# Nanobody mutations against a Xanthomonadales carrier domain-containing protein

Target, the carrier domain-containing protein: MNAVPDVDAIRTTINDMILKHMQGNIDPAALTPQATLKDIGVASLDAVELIFDLEEHFDFTFPDSRADSLGSDTLQDLVDAVVQGLRDKDQAAGG

Starting nanobody, numbered sequentially along the chain: EVQLVESGGGLVQAGGSLRLSCVASGIIWLIGRMAWYRQPPGNERDWVATIVEGETYYADSVKGRFTVSRDNAKNTLYLQMNSLEPEDTATYYCWDFYNDIWGQGTLVTVSS

The predicted pose of the binder on its target:
Amino acid sequence: MNAVPDVDAIRTTINDMILKHMQGNIDPAALTPQATLKDIGVASLDAVELIFDLEEHFDFTFPDSRADSLGSDTLQDLVDAVVQGLRDKDQAAGG
Amino acid sequence: EVQLVESGGGLVQAGGSLRLSCVASGIIWLIGRMAWYRQPPGNERDWVATIVEGETYYADSVKGRFTVSRDNAKNTLYLQMNSLEPEDTATYYCWDFYNDIWGQGTLVTVSS
């Protein structure tokens, strides 16, 4: 019954990394679950770099990330992808 | 439960300095994800500065003049405001954006 805090921790980490990556060019109030990277002003190159930073931080690989599709993903989509990537990694490590 | 109380506002001459305080009660980790905003009279609330895990970020309009710092022993976030200008006149708020809690604000008036 303790899996829910992991999702909230992942969301918090993603939001922190976006704020850090953009070096204060983003109003923190704009980081809602329904916002896309495009909506909050993250350019395509910054989005790619953010994805690499997320993969390094969480030690997993997103299946297929492109600059165009990254602009369409919501912050909740990123959270969901990280959660799934970590579940996949955990099963592989356990196996 | 988290409570935020700002203080340190007042009347200051242009070119002067003020230091605002935001005292957070309850959870110490609260200081890790906070921001300063300001609301000029008759205008919308504007972002001023952010602190995330010790990293600080500033709006262009205040960069080089304002500094965010924290004192973990006092559970306090500071905003040092230097080289104040009349356009810095506003009610200043701190915001815990992890818990979505705002302070009540402290008024800063900069006269020419």
């Amino acid at each position: 019954m303790n899996a829910v805090p992991d999702v909230d921790a992942i969301r918090t980490t993603i939001n922190d990394m976006i704020l850090k990556h953009m070096q204060g060019n983003i109003d923190p109030a704009a980081l809602t679950p329904q916002a896309t990277l495009k909506d909050i002003g993250v350019a395509s190159l910054d989005a790619v770099e953010l994805i690499f930073d997320l993969e390094e931080h969480f030690d997993f690989t997103f299946p297929d990330s492109r600059a165009d599709s990254l602009g369409s993903d919501t912050l909740q989509d990123l959270v969901d992808a990280v959660v799934q990537g970590l579940r996949d990694k955990d099963q592989a490590a356990g196996g | 439960e988290v409570q935020l109380v700002e203080s340190g506002g007042g009347l200051v001459q242009a070119g002067g300095s003020l230091r605002l305080s935001c005292v957070a009660s309850g959870i110490i980790w609260l200081i890790g994800r906070m921001a300063w905003y300001r609301q000029p009279p008759g205008n919308e609330r504007d972002w001023v500065a952010t602190i995330v895990e010790g990293e600080t970020y500033y709006a262009d309009s205040v960069k080089g003049r304002f500094t965010v710092s924290r004192d973990n022993a006092k559970n306090t976030l500071y905003l040092q405001m230097n080289s104040l200008e009349p356009e810095d006149t506003a009610t200043y708020y701190c915001w815990d954006f992890y818990n979505d809690i705002w302070g009540q604000g402290t008024l800063v008036t900069v006269s020419s």

Nothing here was measured; all structures and effects on binding were predicted.

## Ile31 to Leu and Arg33 to Leu

Mutating Ile31 to Leu and Arg33 to Leu in the binder's CDR1 seemed to diminish predicted affinity. Neither this variant nor the starting design, which remained the incumbent, docked convincingly, so contacts could not explain the drop.

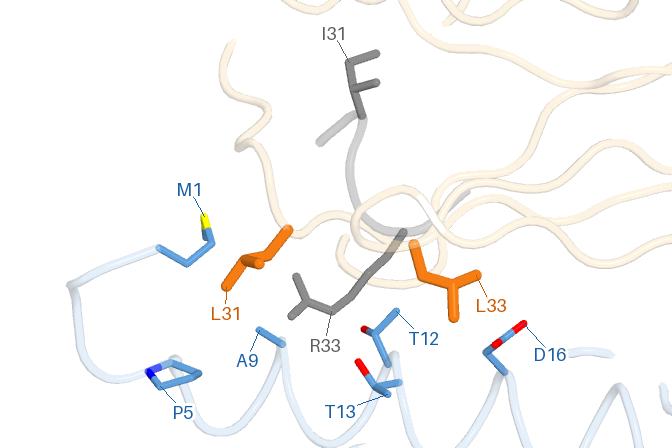
Ile31 to Leu and Arg33 to Leu with target Thr12, Thr13 and Asp16, the old binder overlaid on the new pose (old side chains gray, new orange, target blue). Dashes in these pictures mark polar contacts in a single prediction; the description keeps to bonds found in a majority of the models.

## Val52 to Phe and Glu55 to Tyr

With Val52 to Phe and Glu55 to Tyr, binding was predicted to be poorer. Both put aromatic rings into CDR2, but no reliable binding mode emerged.

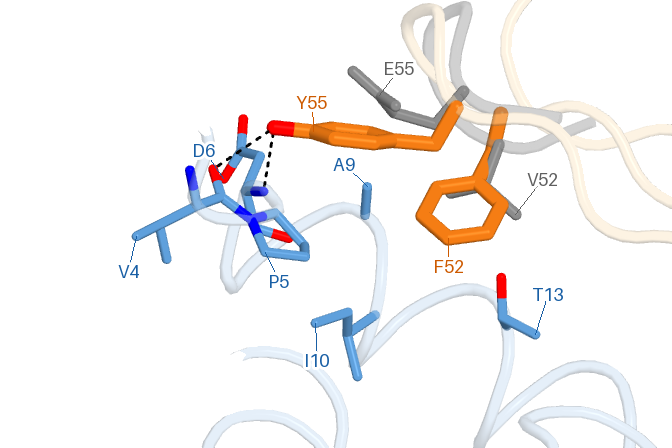
Val52 to Phe and Glu55 to Tyr with target Pro5, Ala9 and Ile10, old binder overlaid.

## Arg33 to Leu and Tyr98 to Arg

The binder bearing Arg33 to Leu and Tyr98 to Arg underperformed the incumbent in prediction. A positive charge effectively moved from CDR1 to CDR3, and the docking stayed uncertain.

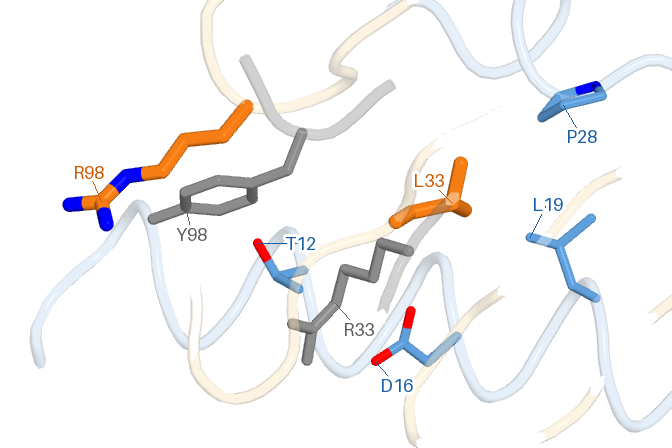
Arg33 to Leu and Tyr98 to Arg with target Thr12, Asp16 and Pro28.

## Arg33 to Met and Tyr57 to Glu

For Arg33 to Met with Tyr57 to Glu, predicted binding strength was lower than the incumbent's. Making the binder more negative may have suited this acidic target poorly, though there were no trustworthy contacts to check.

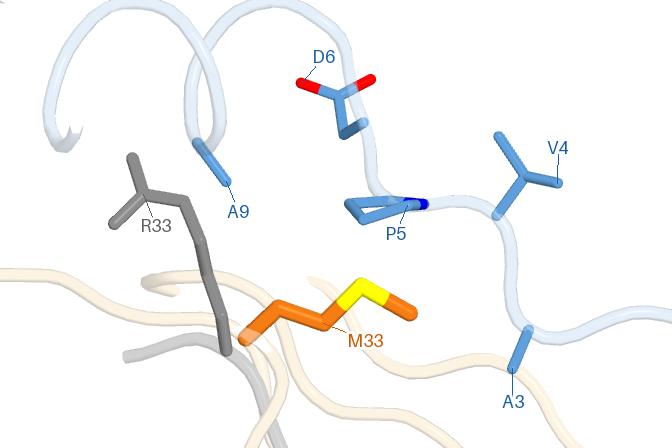
Arg33 to Met with target Val4, Pro5 and Asp6, old binder overlaid.

## Arg33 to Gly, Tyr57 to Arg, Phe97 to Ala and Tyr98 to Arg

Swapping Arg33 to Gly, Tyr57 to Arg, Phe97 to Ala and Tyr98 to Arg left a weaker predicted binder. Three aromatic rings left CDR2 and CDR3 at once, and the unresolved pose pointed to no single cause.

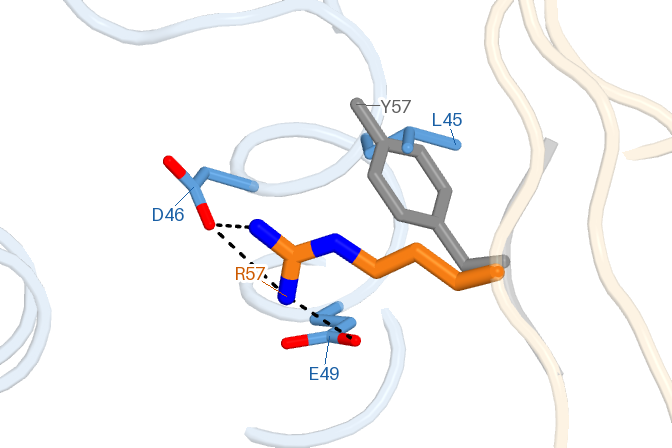
Tyr57 to Arg with target Leu45, Asp46 and Glu49, old binder overlaid.

## Glu55 to Asp and Phe97 to Tyr

Glu55 to Asp with Phe97 to Tyr seemed to leave predicted affinity intact. Shortening a CDR2 acid and adding a CDR3 hydroxyl did not settle the docking, and the incumbent stayed.

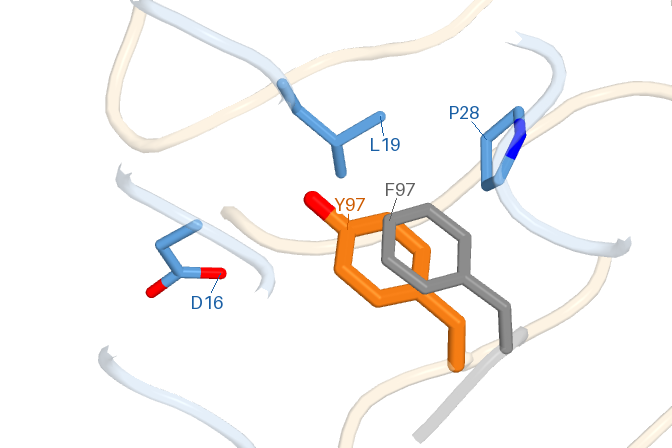
Phe97 to Tyr with target Asp16, Leu19 and Pro28.

## Ala35 to Val and Tyr57 to Glu

With Ala35 to Val and Tyr57 to Glu, binding was expected to be poorer. The variant added bulk in CDR1 and traded a CDR2 ring for an acid, again without interpretable contacts.

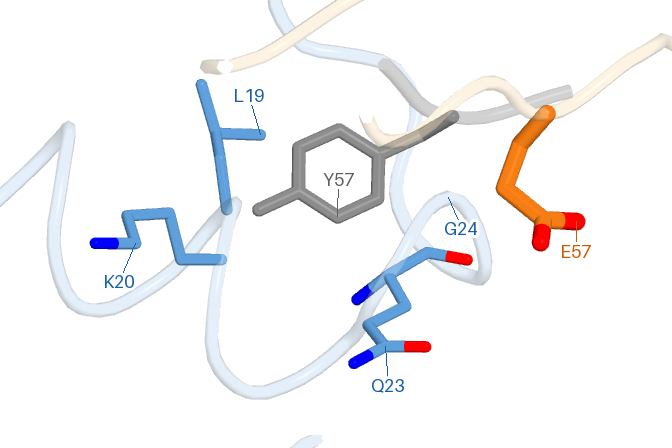
Tyr57 to Glu with target Leu19, Lys20, Gln23 and Gly24.

## Glu53 to Leu

The binder bearing Glu53 to Leu was predicted to underperform the incumbent. This lone mutation suggested that CDR2 preferred a polar side chain here, although the placement was too uncertain to show why.

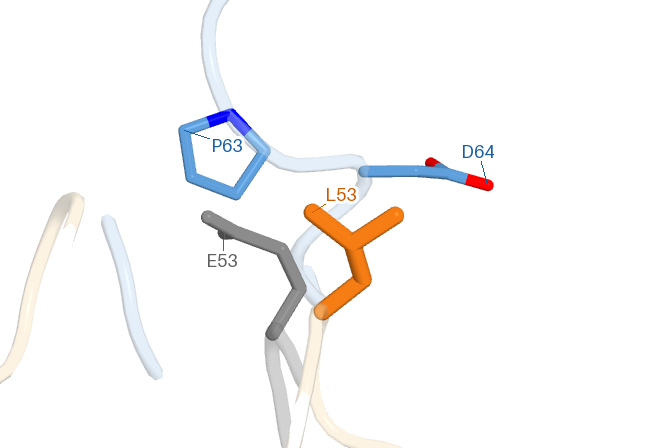
Glu53 to Leu with target Pro63 and Asp64, old binder overlaid.

## Trp29 to Leu, Ile31 to Leu, Tyr57 to Phe and Phe97 to Tyr

For Trp29 to Leu, Ile31 to Leu, Tyr57 to Phe and Phe97 to Tyr together, predicted binding strength was higher, and this variant became the incumbent.

A credible pose now appeared. The binder's Phe57 lay against target Lys20, Gln23 and Gly24, while its Tyr97 rested on target Leu19 and Pro28. Neither new CDR1 leucine made a consistent contact. The rings plausibly helped by covering nonpolar surface, but the gain belonged to the four mutations as a set.

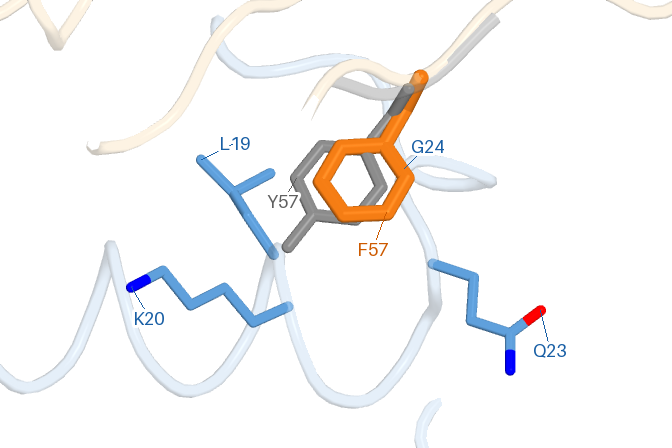
Tyr57 to Phe with target Leu19, Lys20, Gln23 and Gly24.

## Val52 to Ala and Tyr97 to Trp

Swapping Val52 to Ala and Tyr97 to Trp left a much weaker predicted binder, and the defined pose was lost. Val52 had nestled against target Asp16, Leu19 and Lys20, and Tyr97 against Leu19 and Pro28. Alanine may have left a gap, tryptophan may have been too large, or both.

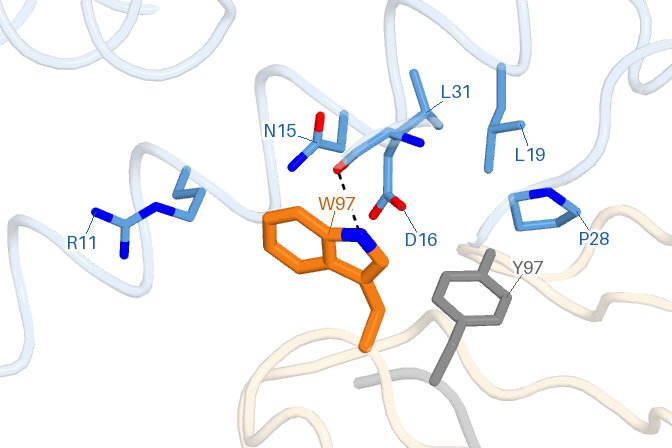
Tyr97 to Trp with target Asn15, Leu19, Pro28 and Leu31.

## Glu55 to Asp

Glu55 to Asp alone seemed to leave predicted affinity unchanged, so it was not kept. The glutamate had leaned on target Lys20, which the shorter aspartate only grazed. The binder's Phe57 picked up target Leu19, perhaps compensating.

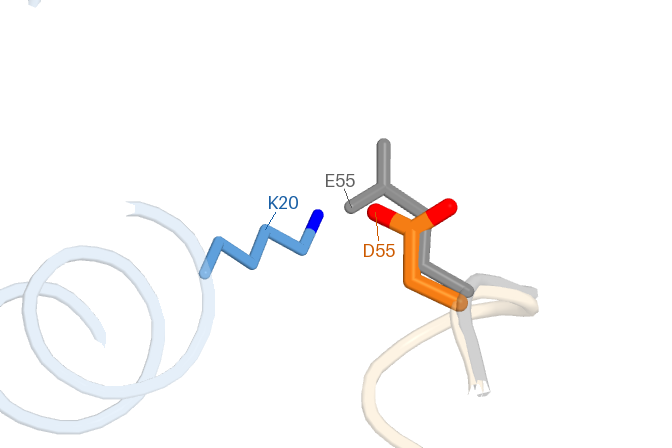
Glu55 to Asp with target Lys20.

## Tyr98 to Arg

With Tyr98 to Arg, binding was predicted to be poorer. The tyrosine had sat against target Thr12, whereas the arginine variant no longer docked reliably. A long cationic side chain may have been unwelcome so near target Arg11.

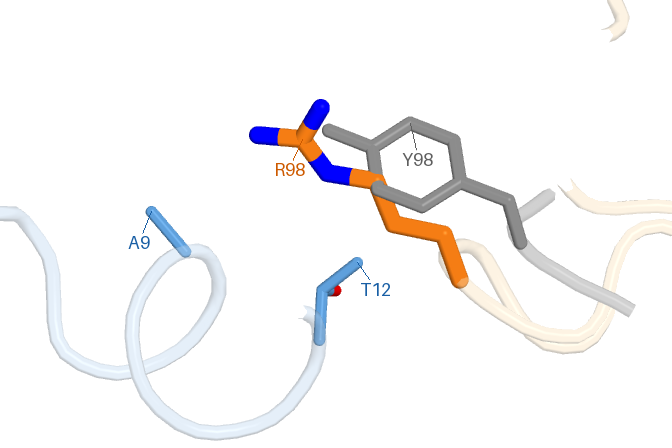
Tyr98 to Arg with target Ala9 and Thr12.

## Trp95 to Met

The binder bearing Trp95 to Met outperformed the incumbent in prediction and replaced it. The CDR3 tryptophan had covered target Pro28 and Ala29, while methionine reached only Ala29. Meanwhile, the binder's framework Tyr37 gained a hydrogen bond to the Ala29 backbone. In this setting, the slimmer side chain may have let the target loop approach the framework more closely.

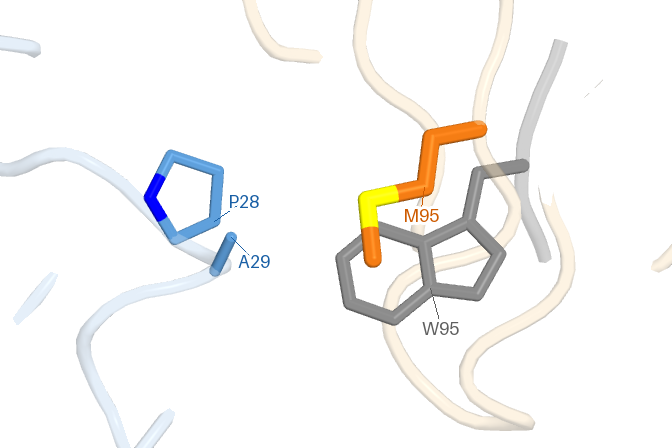
Trp95 to Met with target Pro28 and Ala29.

## Glu55 to Asp and Tyr98 to Thr

For Glu55 to Asp with Tyr98 to Thr, predicted binding strength was higher, and both were carried forward. Asp55 formed a salt bridge with target Lys20, which the glutamate had merely rested against. Thr98 gave up the tyrosine's contact with target Thr12 and found no stable partner.

The salt bridge was an attractive explanation, but Asp55 alone had been neutral earlier. Any benefit from it may have depended on Thr98 or the newly inherited Met95.

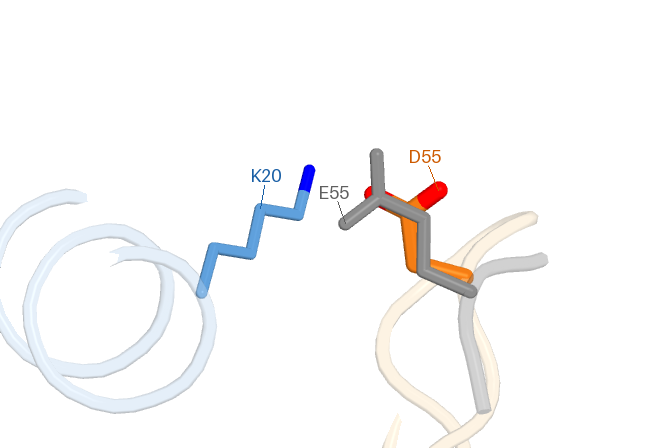
Glu55 to Asp with target Lys20.

## Asp55 to Ser and Phe57 to Tyr

Swapping Asp55 to Ser and Phe57 to Tyr left a far weaker predicted binder. Serine lost the salt bridge, and tyrosine kept target Gln23 and Gly24 but slipped off Lys20. The binder's framework Trp47 gained contact with target Asp27, evidently too little to compensate. Both mutations released Lys20, suggesting that holding its charged tip and aliphatic stem mattered.

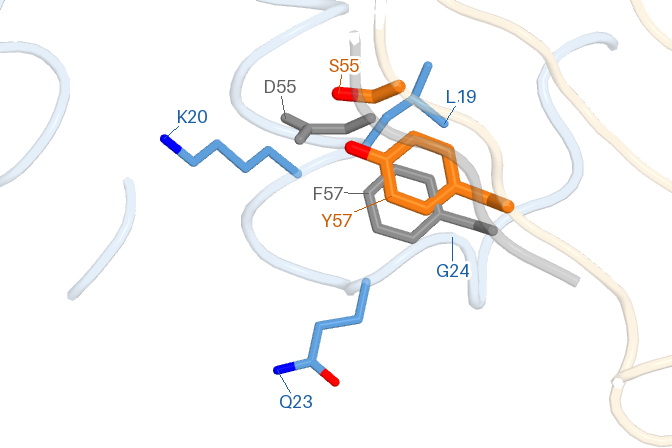
Asp55 to Ser and Phe57 to Tyr with target Lys20, Gln23 and Gly24.

## Arg33 to Leu and Met95 to Trp

Arg33 to Leu with Met95 to Trp seemed to enhance predicted affinity, giving a new incumbent. Arg33 had touched target Thr12 and formed a salt bridge with Asp16. Leu33 instead met target Pro28, and the restored Trp95 covered both Pro28 and Ala29.

The pose shifted as well. The binder's Trp47 moved from target Gly24 to Asp27, its Val52 left Leu19 and Lys20, and its Glu53 gained a hydrogen bond to Thr13. Binder Asp55 came close to the like-charged target Asp16.

Enclosing Pro28 in nonpolar side chains may have outweighed that repulsion and the lost salt bridge. Context seemed important, since Leu33 had appeared in weaker variants and Met95 had previously beaten tryptophan.

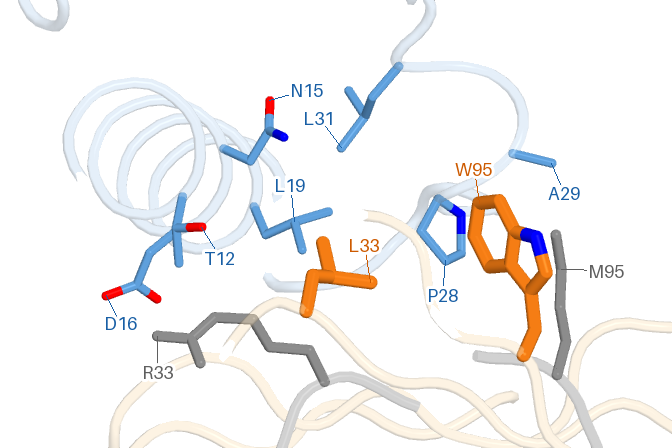
Arg33 to Leu and Met95 to Trp with target Asp16, Pro28 and Ala29.

## Thr50 to Trp

With Thr50 to Trp, binding was predicted to be much poorer. The CDR2 threonine had touched target Pro28, and tryptophan extended to Leu19 and Gly24 as well. However, the hydrogen bond from binder Glu53 to target Thr13 disappeared. The large ring probably wedged the surfaces out of register despite its broader reach.

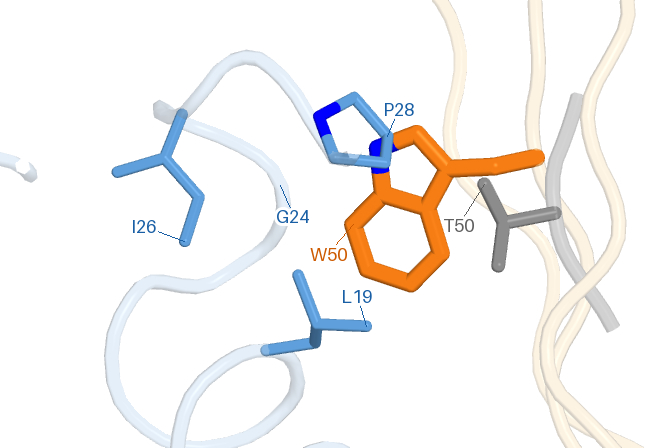
Thr50 to Trp with target Leu19, Gly24 and Pro28.

## Leu33 to His

The binder bearing Leu33 to His fell far short of the incumbent in prediction. Histidine abandoned target Pro28 for a hydrogen bond to Asp16.

In CDR2, Val52 regained target Leu19 and Lys20, and Phe57 reached Gln23. Asp55 moved away from Asp16 but fitted less closely against Lys20, and Glu53 lost its bond to Thr13. This resembled a partial return to the earlier pose and suggested that position 33 now served better as a nonpolar partner for Pro28.

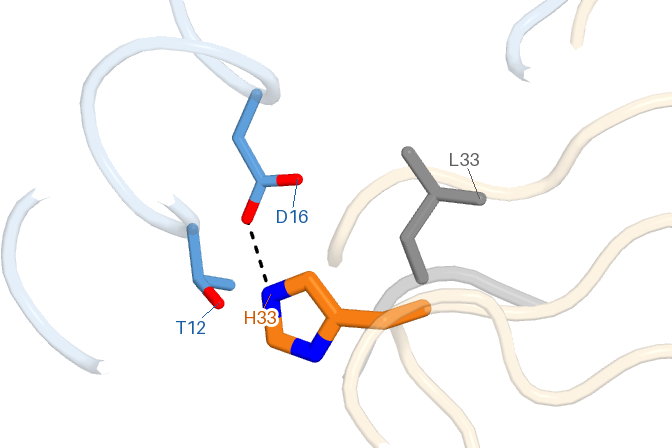
Leu33 to His with target Thr12 and Asp16, old binder overlaid.

## Gly32 to Arg, Val52 to Asn, Asp55 to Ser and Tyr97 to Phe

For Gly32 to Arg, Val52 to Asn, Asp55 to Ser and Tyr97 to Phe together, predicted binding strength was far lower than the incumbent's.

Gly32 had brushed target Thr12, and Arg32 only brushed Asp8. Asn52 kept valine's contact with Asp16 and added a hydrogen bond to the Thr12 backbone. Ser55 bonded to Asp16, removing the repulsion but forfeiting the Lys20 salt bridge.

In the incumbent, Tyr97 lay against target Arg11 and Leu31 and hydrogen-bonded to Asn15 and the Leu31 backbone. Phenylalanine, lacking the hydroxyl, retained only nonpolar contact with Leu31. Binder Tyr37 also lost its bond to Ala29. The new hydrogen bonds apparently did not repay these losses, though no mutation was isolated.

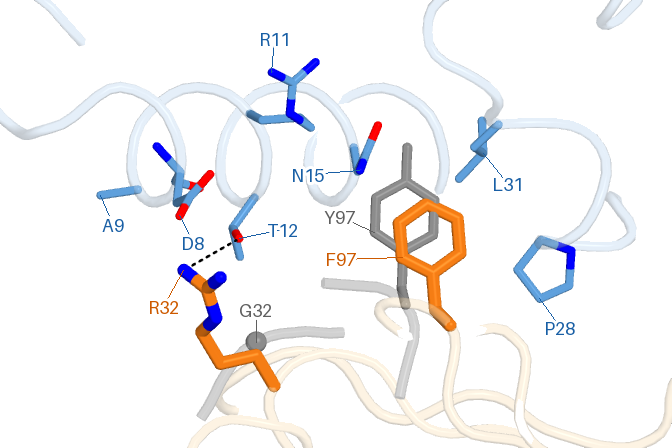
Gly32 to Arg and Tyr97 to Phe with target Asp8, Arg11, Asn15 and Leu31.

## The final design and what this target wants

The best design was the variant that introduced Leu33 and restored Trp95. It also carried Leu29, Leu31, Asp55, Phe57, Tyr97 and Thr98. It was predicted to bind far better than the start, with moderate confidence in its interface.

Final sequence: EVQLVESGGGLVQAGGSLRLSCVASGIILLLGLMAWYRQPPGNERDWVATIVEGDTFYADSVKGRFTVSRDNAKNTLYLQMNSLEPEDTATYYCWDYTNDIWGQGTLVTVSS

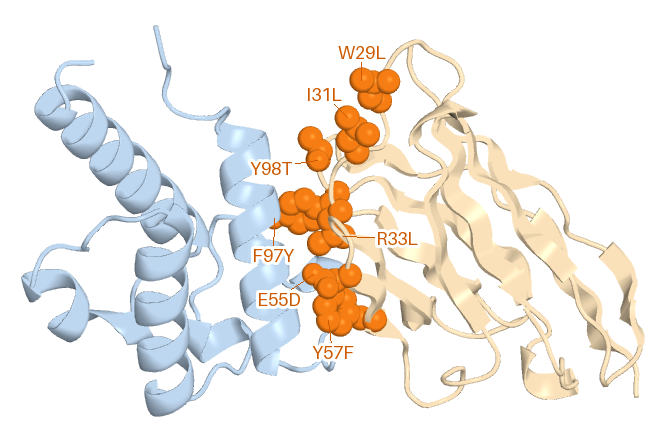
The whole final complex, target pale blue and binder pale orange, with side chains differing from the start as orange spheres.

The predictions favored a largely nonpolar cradle for target Pro28, built from the binder's Leu33, Trp47, Thr50 and Trp95. Beside it, framework Tyr37 hydrogen-bonded to target Asp27 and the Ala29 backbone.

In CDR2, they favored an acid at 55 to pair with target Lys20 and phenylalanine at 57 over Leu19, Lys20 and Gly24. They also favored compact Val52 against Asp16 and polar Glu53 reaching Thr13. In CDR3, they favored tyrosine at 97, able to bond to target Asn15 and the Leu31 backbone, and small Thr98 beside Asp8. The support for positions 52, 57 and 97, and for Thr98, came from combined mutations.

The clearest things to avoid, each tested alone, were tryptophan at 50, histidine at 33, arginine at 98 and leucine at 53. Both variants with serine at 55 also fared much worse, so the predictions favored keeping hold of Lys20, even at the price of an acid near target Asp16.